# Mutating a minibinder against the loops of an ester cyclase

A proline set between two leucines marks the binding site on this ester cyclase from Pseudonocardiaceae. It lies in one of several proline-rich loops that form a largely nonpolar surface. A minibinder of 93 residues was mutated against this site, each trial building on the best design so far. Nothing was measured experimentally, and all structures and binding effects are computational predictions.

Target sequence: MSSQTDFFSRFGDVWRTGKVDVLDELLPADVAYHMPPFEDMDRAGLKQVVTAFRQAFPDFALTVHEESHDGDTTAARWSCTATFTGASPLLPLAPTGLATAASGGHFIHWHDGVPIEVWHFGDWLGWLQRCGVMPPLG

Starting binder sequence: SHELLRKLEAGRFREKMALLDEAIRRYEEKGRSDPDALLQALVAFAIMIMIIEGVDINDPEVQEDFREFFRRKGVSEEMSDRVIEELLRRRNN

In silico complex, binder last:
């Protein structure tokens, strides 16, 4: 059994369902979770972000296109869709009802089988533009 | 405590600040003939900052911090009023 090969499937399901208590099984409490340009967060902070994200985008859907596992590194490339339909502390605007999509990736660094550091990248500007949060620039 | 203003002045948003400064420069170069383009740039900047910092335009201190920041950038009080009004409209719909 390989917990590294199952991690992203279970982690993705947290975002798909909002069942943030599953993170207690997946991440240490003091995980270093990086999602620039936002401040780094630990497990508790991530639970709050996922909860607020699901409030804004309750129909969020995620597809994993590639995964790679090599020693102490797990990497994944994904794409996602949603519609901005719910009020949320994550976004400073009323819901627009508009659909959006983006692509991104994760790098997970393991130490003794524990995912101690996660890098989360995504096309946040495009996501926000397509769902009407960010106006077109120029 | 004016926390947002301090963060805006502390250089945390250097790349985003450069984009804003360019938008202001373009407005001045065009003889201030396109205030709607400036409004759009200022609104986009403010929305981006509010998302990154997790702040709400309904908070009077957030409004005050944006007004003072825009004043320091040479943006007119009238334009700042328009920005705040537009942000409130989008927030409260």
């Amino acid at each position: 059994m390989s917990s590294q090969t199952d991690f992203f499937s279970r982690f993705g399901d947290v975002w798909r369902t909002g069942k943030v208590d599953v993170l207690d099984e997946l991440l240490p409490a003091d995980v270093a979770y990086h999602m620039p340009p936002f401040e780094d967060m630990d497990r508790a902070g991530l639970k709050q972000v996922v909860t607020a994200f699901r409030q804004a985008f309750p129909d969020f859907a995620l597809t994993v296109h590639e995964e790679s596992h090599d020693g102490d590194t797990t990497a994944a490339r994904w794409s996602c869709t949603a519609t901005f339909t719910g009020a949320s502390p994550l976004l400073p605007l009323a819901p627009t009802g508009l659909a959006t999509a983006a692509s991104g990736g994760h790098f997970i660094h393991w130490h003794d089988g524990v995912p101690i550091e996660v890098w989360h990248f995504g096309d946040w500007l495009g996501w926000l533009q397509r769902c009407g949060v960010m106006p077109p620039l120029g | 405590s004016h926390e947002l203003l301090r963060k805006l002045e502390a250089g945390r948003f250097r790349e985003k600040m450069a984009l804003l400064d360019e938008a202001i420069r373009r407005y001045e170069e065009k003889g201030r003939s396109d205030p709607d383009a400036l409004l759009q740039a200022l609104v986009a900047f403010a929305i981006m900052i509010m998302i990154i910092e997790g702040v709400d335009i309904n908070d009077p201190e957030v409004q005050e911090d944006f007004r003072e920041f825009f004043r320091r950038k040479g943006v007119s009080e009238e334009m700042s009023d328009r920005v705040i009004e537009e942000l409130l409209r989008r927030r409260n719909n």

In the starting model, the binder's third helix lay across the loops. Its Ala44, Ile47 and Met48 covered the target's Met134–Pro135 segment, with Ile47 also reaching target Leu93. Binder Met50 met target Pro92, Ile51 met target Phe38, Pro92 and Leu128, and Ile52 met target Pro37 and Phe38. In the binder's fifth helix, Arg90 and Arg91 formed backbone hydrogen bonds with target Ala94, and Arg91 rested against target Pro92 and Leu93. The binder's terminal Asn93 also touched target Ala94.

## Trial 1: Q40A

The Q40A variant showed essentially unchanged predicted binding to the target. Neither glutamine nor alanine held a steady contact from this position in the binder's third helix, so shortening the side chain apparently removed little of value. Binder Ile52 picked up a contact with target Trp124 without evident benefit, and the starting design was retained.

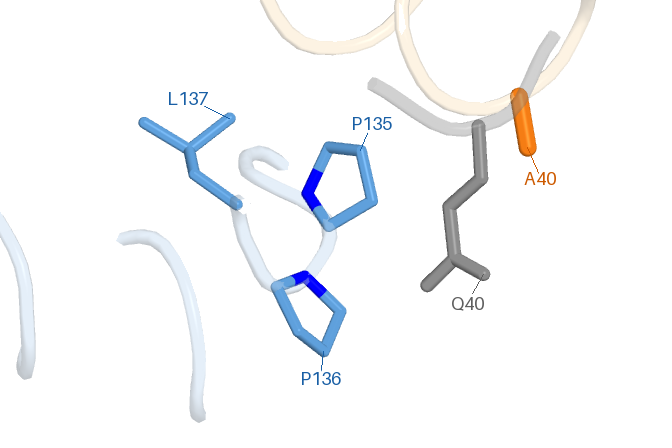
Q40A near target Pro135, Pro136 and Leu137, with the old side chain in gray, the new one in orange and target residues in blue. In every panel, a dashed line is a polar contact in that particular model; the discussion ignores those that don't recur across predictions.

## Trial 2: I51Y and R91M

When it came to I51Y with R91M, predicted binding became far worse, and the binder could no longer be placed reliably. Binder Ile51 had been lodged among target Phe38, Pro92 and Leu128, where a bulky ring with a hydroxyl may fit poorly. Methionine at 91 removed the charge beside target Pro92 and Leu93. Either mutation could have been responsible, and neither was kept.

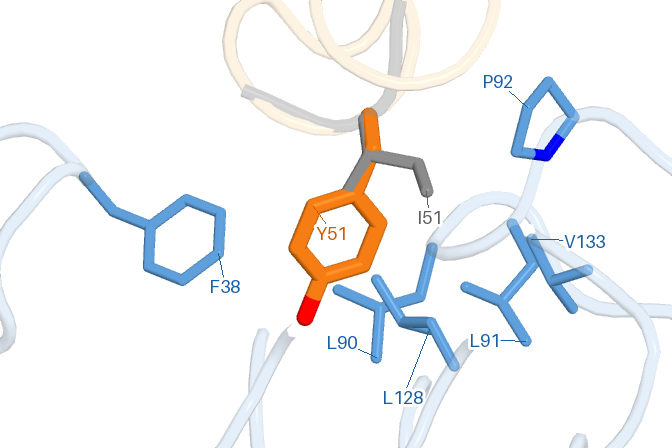
I51Y laid onto the earlier design's pose, among target residues including Phe38, Pro92 and Leu128.

## Trial 3: V43M

As for V43M, the binder ended up binding better in the prediction. Val43, in its third helix, had no stable contact with the target, whereas the longer methionine just reached target Pro135. A flexible nonpolar chain suits a proline ring, and methionine also favors helices more than valine does, so both effects may have helped. This variant became the best design so far.

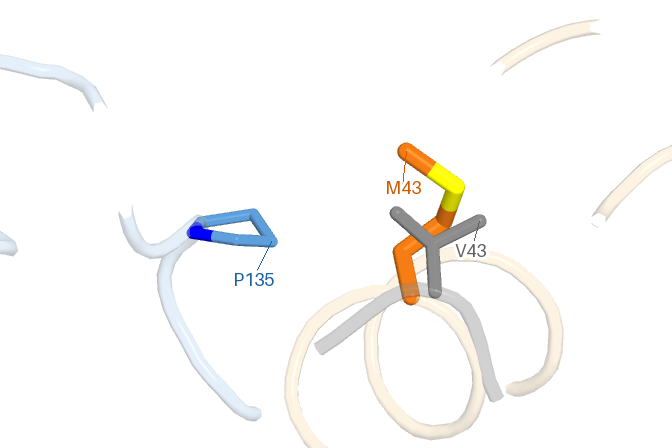
V43M beside target Pro135.

## Trial 4: L88I

In this binder, L88I did not appreciably alter predicted binding. Position 88 lies in the binder's fifth helix, and neither residue engaged the target consistently. Moving the branch point of a side chain away from the interface apparently mattered little, and leucine was retained.

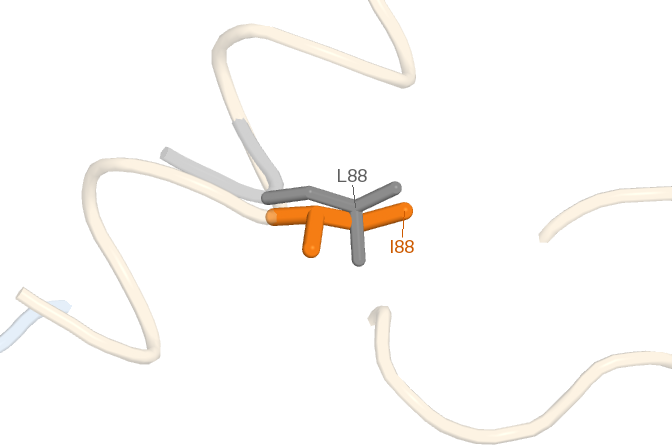
L88I, with no target residue near enough to be drawn.

## Trial 5: R12W and R91F

The variant carrying R12W and R91F showed greatly reduced predicted binding, and its position on the target was uncertain. In the best design so far, the binder's loop residue Arg12 donated a hydrogen bond to the backbone of target Pro37, while Arg91 leaned on target Pro92. Both flexible, charged chains were replaced by rigid aromatic groups, so their effects could not be separated. The pair was discarded.

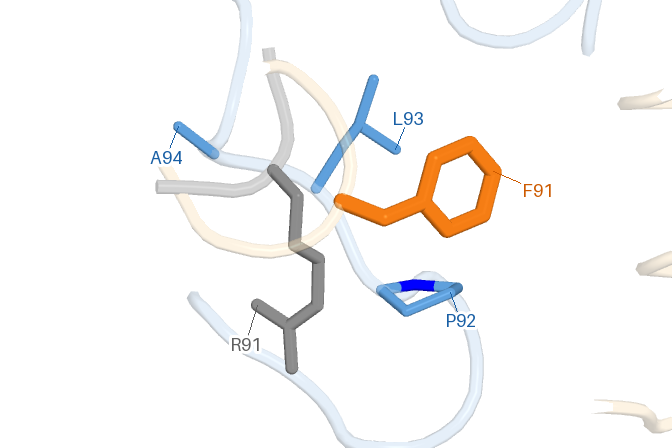
R91F beside target Pro92, Leu93 and Ala94.

## Trial 6: L19W

With L19W, predicted binding stayed about where it was. Leu19, in the binder's second helix, had made no lasting contact, but the larger tryptophan reached target Leu137. Although an indole ring and a leucine are chemically compatible, this contact at the edge of the site seemed to add little. The mutation was not carried forward.

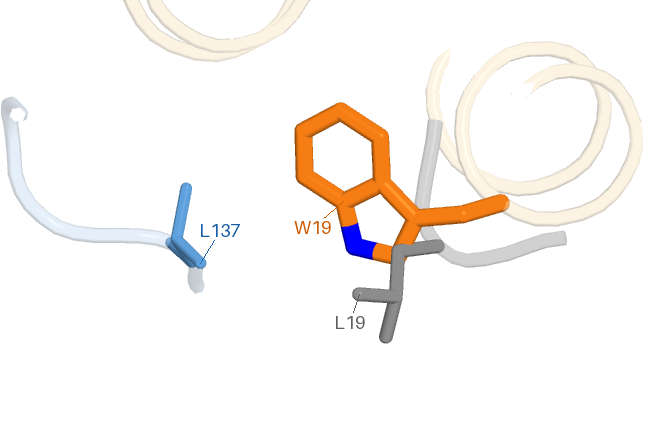
L19W beside target Leu137.

## Trial 7: Q40M and A41M

As for Q40M with A41M, the binder was predicted to bind about as well as before. Its Gln40 had by now been brushing target Pro135 and Pro136, and methionine settled more firmly against Pro135. Binder Met41 grazed target Leu137, which alanine had not reached. Elsewhere, binder Ala44 also met Leu137, and binder Arg12 formed a salt bridge with target Glu39. These additions brought no clear gain, and the V43M design remained the best so far.

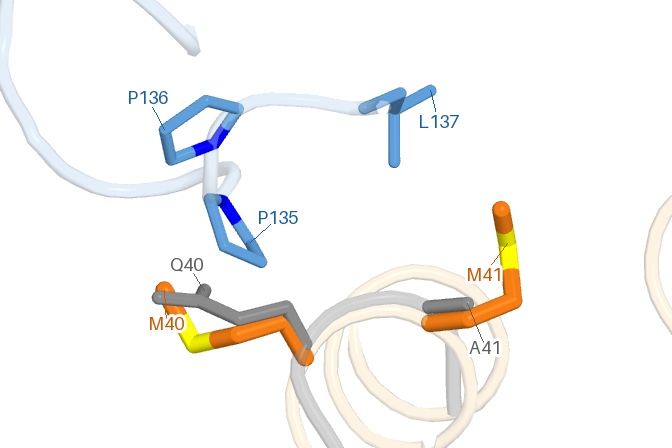
Q40M and A41M near target Pro135, Pro136 and Leu137.

## Trial 8: I47F

In this binder, I47F sharply reduced predicted binding and left no dependable model of the complex. Ile47 had projected from the middle of the third helix against target Val133, Met134 and Pro135. Phenylalanine is also hydrophobic, so the likely difficulty was shape, with a broad ring unable to fit where a compact branched chain had sat. Isoleucine was retained.

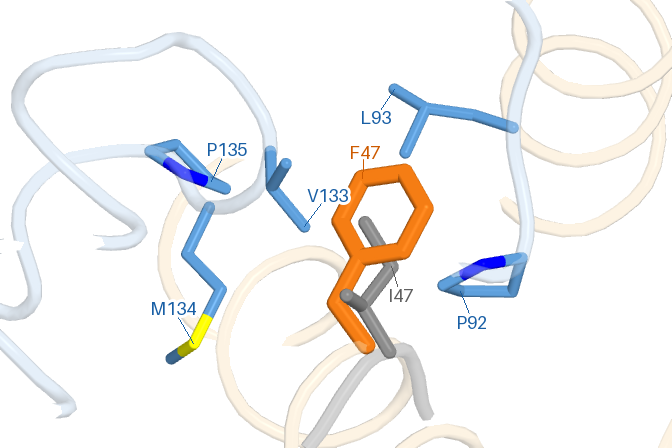
I47F among target residues including Val133, Met134 and Pro135.

## Trial 9: I52T and R91Y

The variant combining I52T and R91Y showed much weaker predicted binding. At binder position 52, the smaller, more polar threonine kept the contact with target Phe38 but lost target Pro37. Tyrosine at 91 covered target Leu93 as well as the Pro92 that arginine had met. Binder Ala44 gained target Leu137, while Ile47 lost target Pro135. Less nonpolar surface at 52 or the missing charge at 91 may have outweighed the added contacts, and both mutations were dropped.

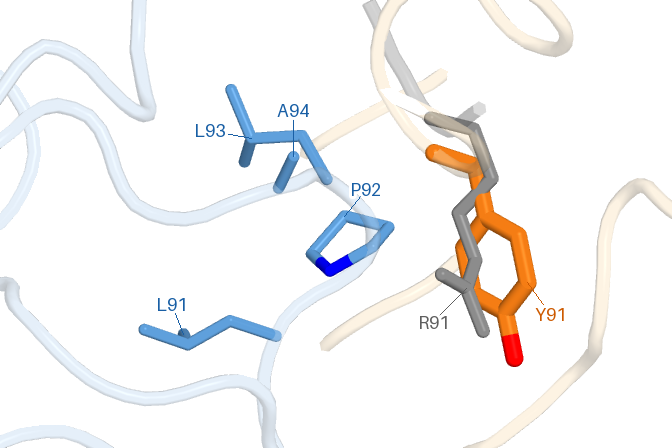
R91Y beside target Leu91, Pro92, Leu93 and Ala94.

## Trial 10: L87E

When it came to L87E, predicted binding fell steeply, and no binding orientation could be assigned with confidence. Leu87, in the binder's fifth helix, had only skimmed target Leu93, too light a contact to explain the loss alone. A carboxylate may have been costly in these nonpolar surroundings, or the leucine may have supported the binder's own fold. Leucine stayed.

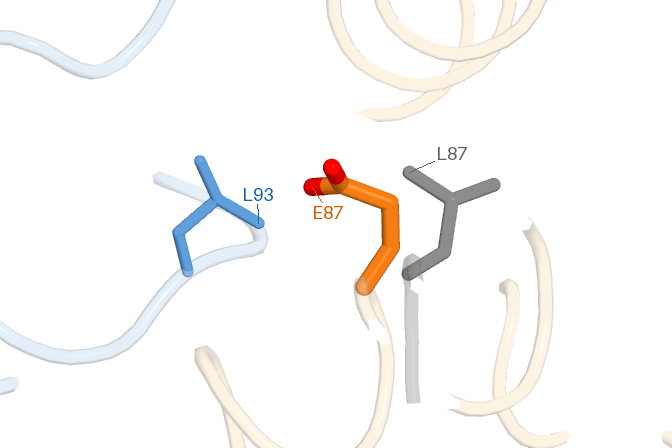
L87E laid onto the earlier design's pose, near target Leu93.

## Trial 11: R12M and A44D

As for R12M with A44D, the binder ended up with far poorer predicted binding. Methionine at 12 lost arginine's hydrogen bond to the backbone of target Pro37. Aspartate at 44 still met target Pro135, but set a charge against a nonpolar ring. Binder Ile47 lost target Val133, Met134 and Pro135, while Ile51 gained target Val133 and Arg91 hydrogen-bonded to the backbone of target Ser88. This pattern suggested a displaced third helix, although neither mutation could be singled out. Neither was kept.

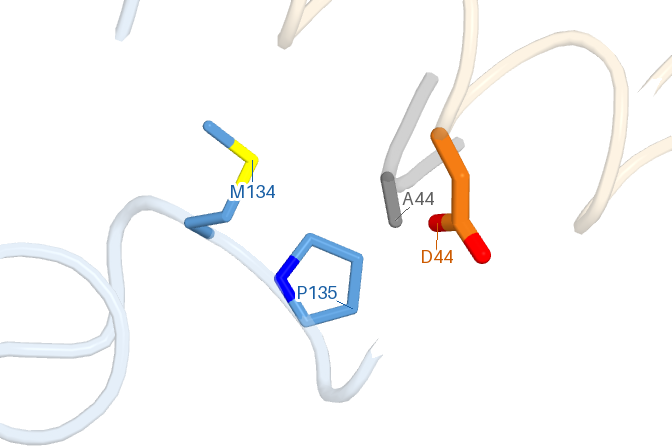
A44D beside target Met134 and Pro135.

## Trial 12: I52S and R91V

In this binder, I52S together with R91V reduced predicted binding. The small, polar serine gave up isoleucine's contacts with target Pro37 and Phe38, and valine at 91 made only glancing contact with target Pro92, Leu93 and Ala94. Binder Ile51 lost target Phe38 and Leu128, and Ile47 lost target Pro135, although Ala44 gained target Leu137. The pair appeared to loosen the hydrophobic center of the interface and was set aside.

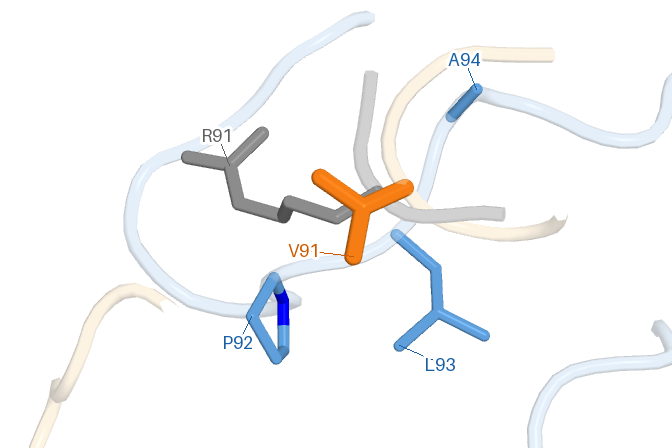
R91V beside target Pro92, Leu93 and Ala94.

## Trial 13: F13H and K16Q

The variant carrying F13H and K16Q showed improved predicted binding. Binder loop position 13 had no steady target contact with either residue, and glutamine in the second helix brushed target Pro37 much as lysine had. Binder Arg12 formed a salt bridge with target Glu39, but binder Glu53 also approached that like charge, and Ile47 lost target Pro135. These mixed changes did not clearly explain the gain, which may have been indirect. Both mutations entered the best design so far.

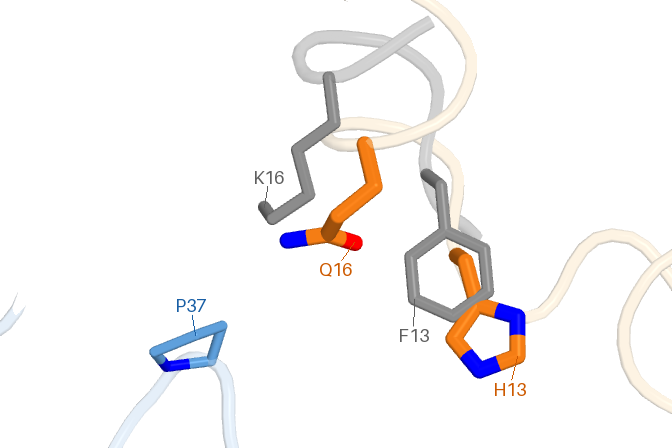
K16Q and F13H, with target Pro37.

## Trial 14: Q16A

With Q16A, predicted binding remained much the same. Alanine no longer reached target Pro37. The salt bridge from binder Arg12 to target Glu39 disappeared, as did the unfavorable approach of binder Glu53. Binder Ile47 regained target Pro135 and Met48 reached target Leu137, while Ile51 lost a contact it had been making with target Leu91. Neither the glutamine side chain nor the salt bridge therefore seemed essential, but without an improvement Gln16 was retained.

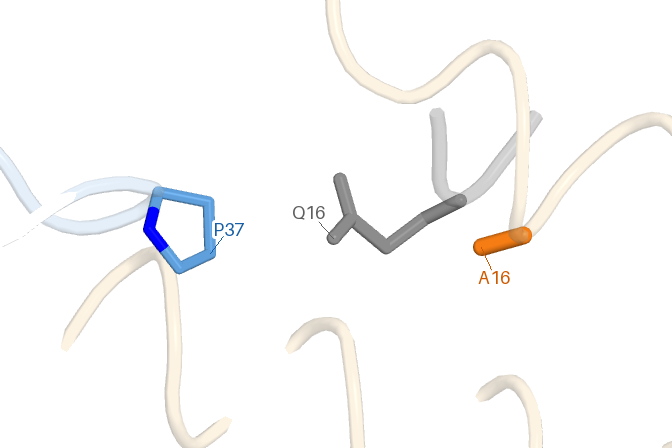
Q16A near target Pro37.

## Trial 15: R91I

As for R91I, the binder was predicted to bind far worse. Isoleucine rested against target Pro92 just as arginine had, so the contacts did not account for the loss. Arginine's charged tip may suit this position near the chain's end better than a wholly nonpolar group. Because this mutation stood alone, it suggested that losing Arg91 had also contributed in the earlier paired trials. Arginine was kept.

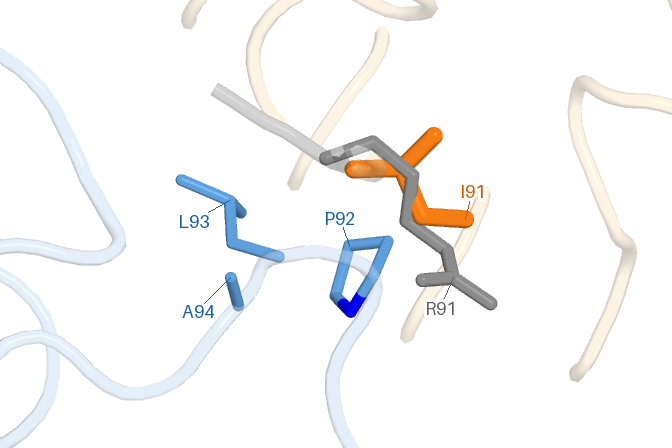
R91I beside target Pro92, Leu93 and Ala94.

## Trial 16: A44L and I51M

In this binder, A44L with I51M greatly weakened predicted binding. Leucine at 44 extended alanine's contact with target Pro135 to Met134 and Leu137. Methionine at 51 met the same target residues as isoleucine: Phe38, Leu91, Pro92 and Leu128. The loss thus came despite wider contact. Leucine may have crowded the loop, or flexible methionine may have filled its space less snugly. The pair was rejected.

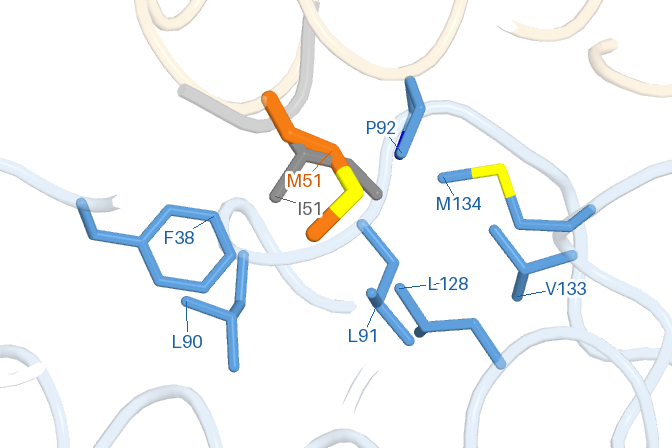
I51M among target residues including Phe38, Leu91, Pro92 and Leu128.

## Trial 17: V55L and F69H

The variant combining V55L and F69H showed stronger predicted binding. In the loop after the binder's third helix, leucine lightly touched target Pro92, with which valine had made no steady contact. Position 69, in the fourth helix, stayed clear of the target with either residue. A little more nonpolar cover for the proline may have helped, but an effect of histidine on the binder's fold could not be excluded. Both mutations were carried into the best design so far.

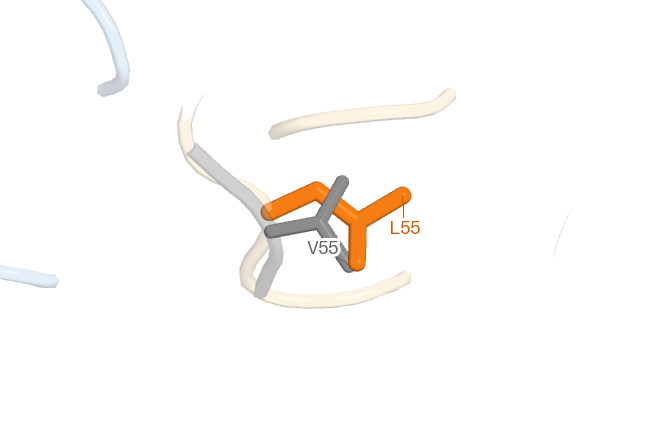
V55L, with no target residue near enough to be drawn.

## Trial 18: M50L and L87G

When it came to M50L with L87G, predicted binding became much worse. Leucine at binder position 50 preserved methionine's contact with target Pro92, whereas glycine at 87 lost the light touch on target Leu93. Binder Met48 gained target Leu128 and Ile52 gained target Pro37, without rescuing the variant. Glycine destabilizes helices and, like the earlier glutamate, removed nonpolar bulk at 87, which would fit both results, though M50L may also have contributed. Neither mutation was kept.

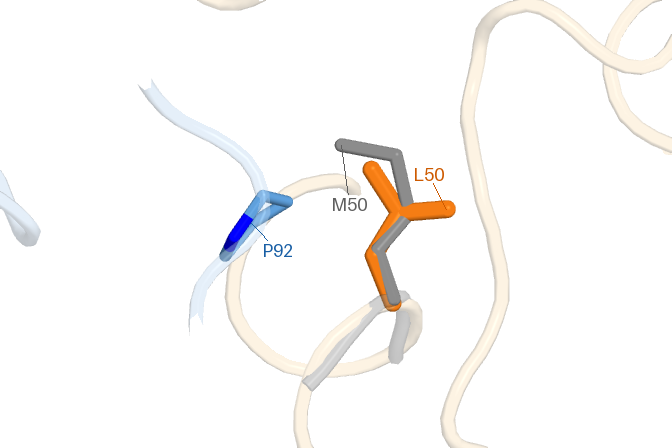
M50L beside target Pro92.

## The final design and the preferences of the site

The best design overall came from trial 17 and carried F13H, K16Q, V43M, V55L and F69H. Its predicted binding was far better than that of the starting design, and its interface was modelled with confidence.

Final binder sequence: SHELLRKLEAGRHREQMALLDEAIRRYEEKGRSDPDALLQALMAFAIMIMIIEGLDINDPEVQEDFREHFRRKGVSEEMSDRVIEELLRRRNN

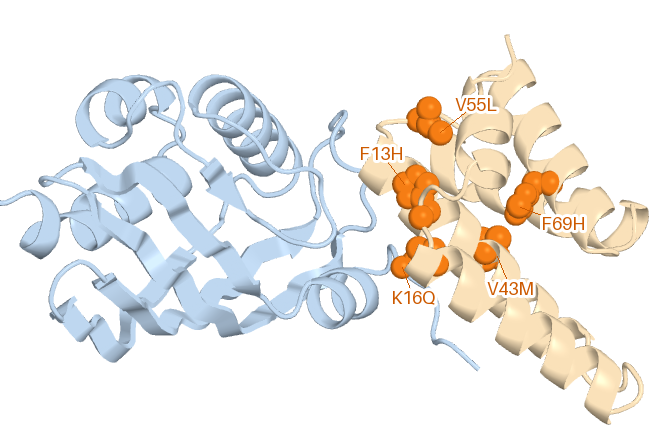
The final complex, with the target in pale blue, the binder in pale orange and the side chains that differ from the start as orange spheres.

The predictions favored preserving the hydrophobic face of the binder's third helix. This meant a small alanine at 44 against target Pro135 and Leu137, isoleucine at 47 against target Val133 and Met134, and methionines at 48 and 50 against target Met134 and Pro92, respectively. Branched Ile51 sat among target Phe38, Leu91, Pro92 and Leu128, with Ile52 also on Phe38. In the fifth helix, binder Arg90 met target Leu93 and formed a backbone hydrogen bond with target Ala94, while Arg91 lay against target Pro92. Binder Arg12 paired with target Glu39, although that salt bridge did not consistently accompany better predicted binding.

The clearest changes to avoid were an aromatic ring at binder position 47, a negative charge at 87 and a nonpolar residue in place of Arg91, each supported by a single mutation. Paired mutations argued less firmly against larger or charged residues at 44, tyrosine or methionine at 51, small polar residues at 52 and glycine at 87. Extra contact with target Leu137 brought no evident reward. The predictions instead favored modest changes around an intact center, including methionine at 43 and possibly leucine at 55, each reaching toward a target proline.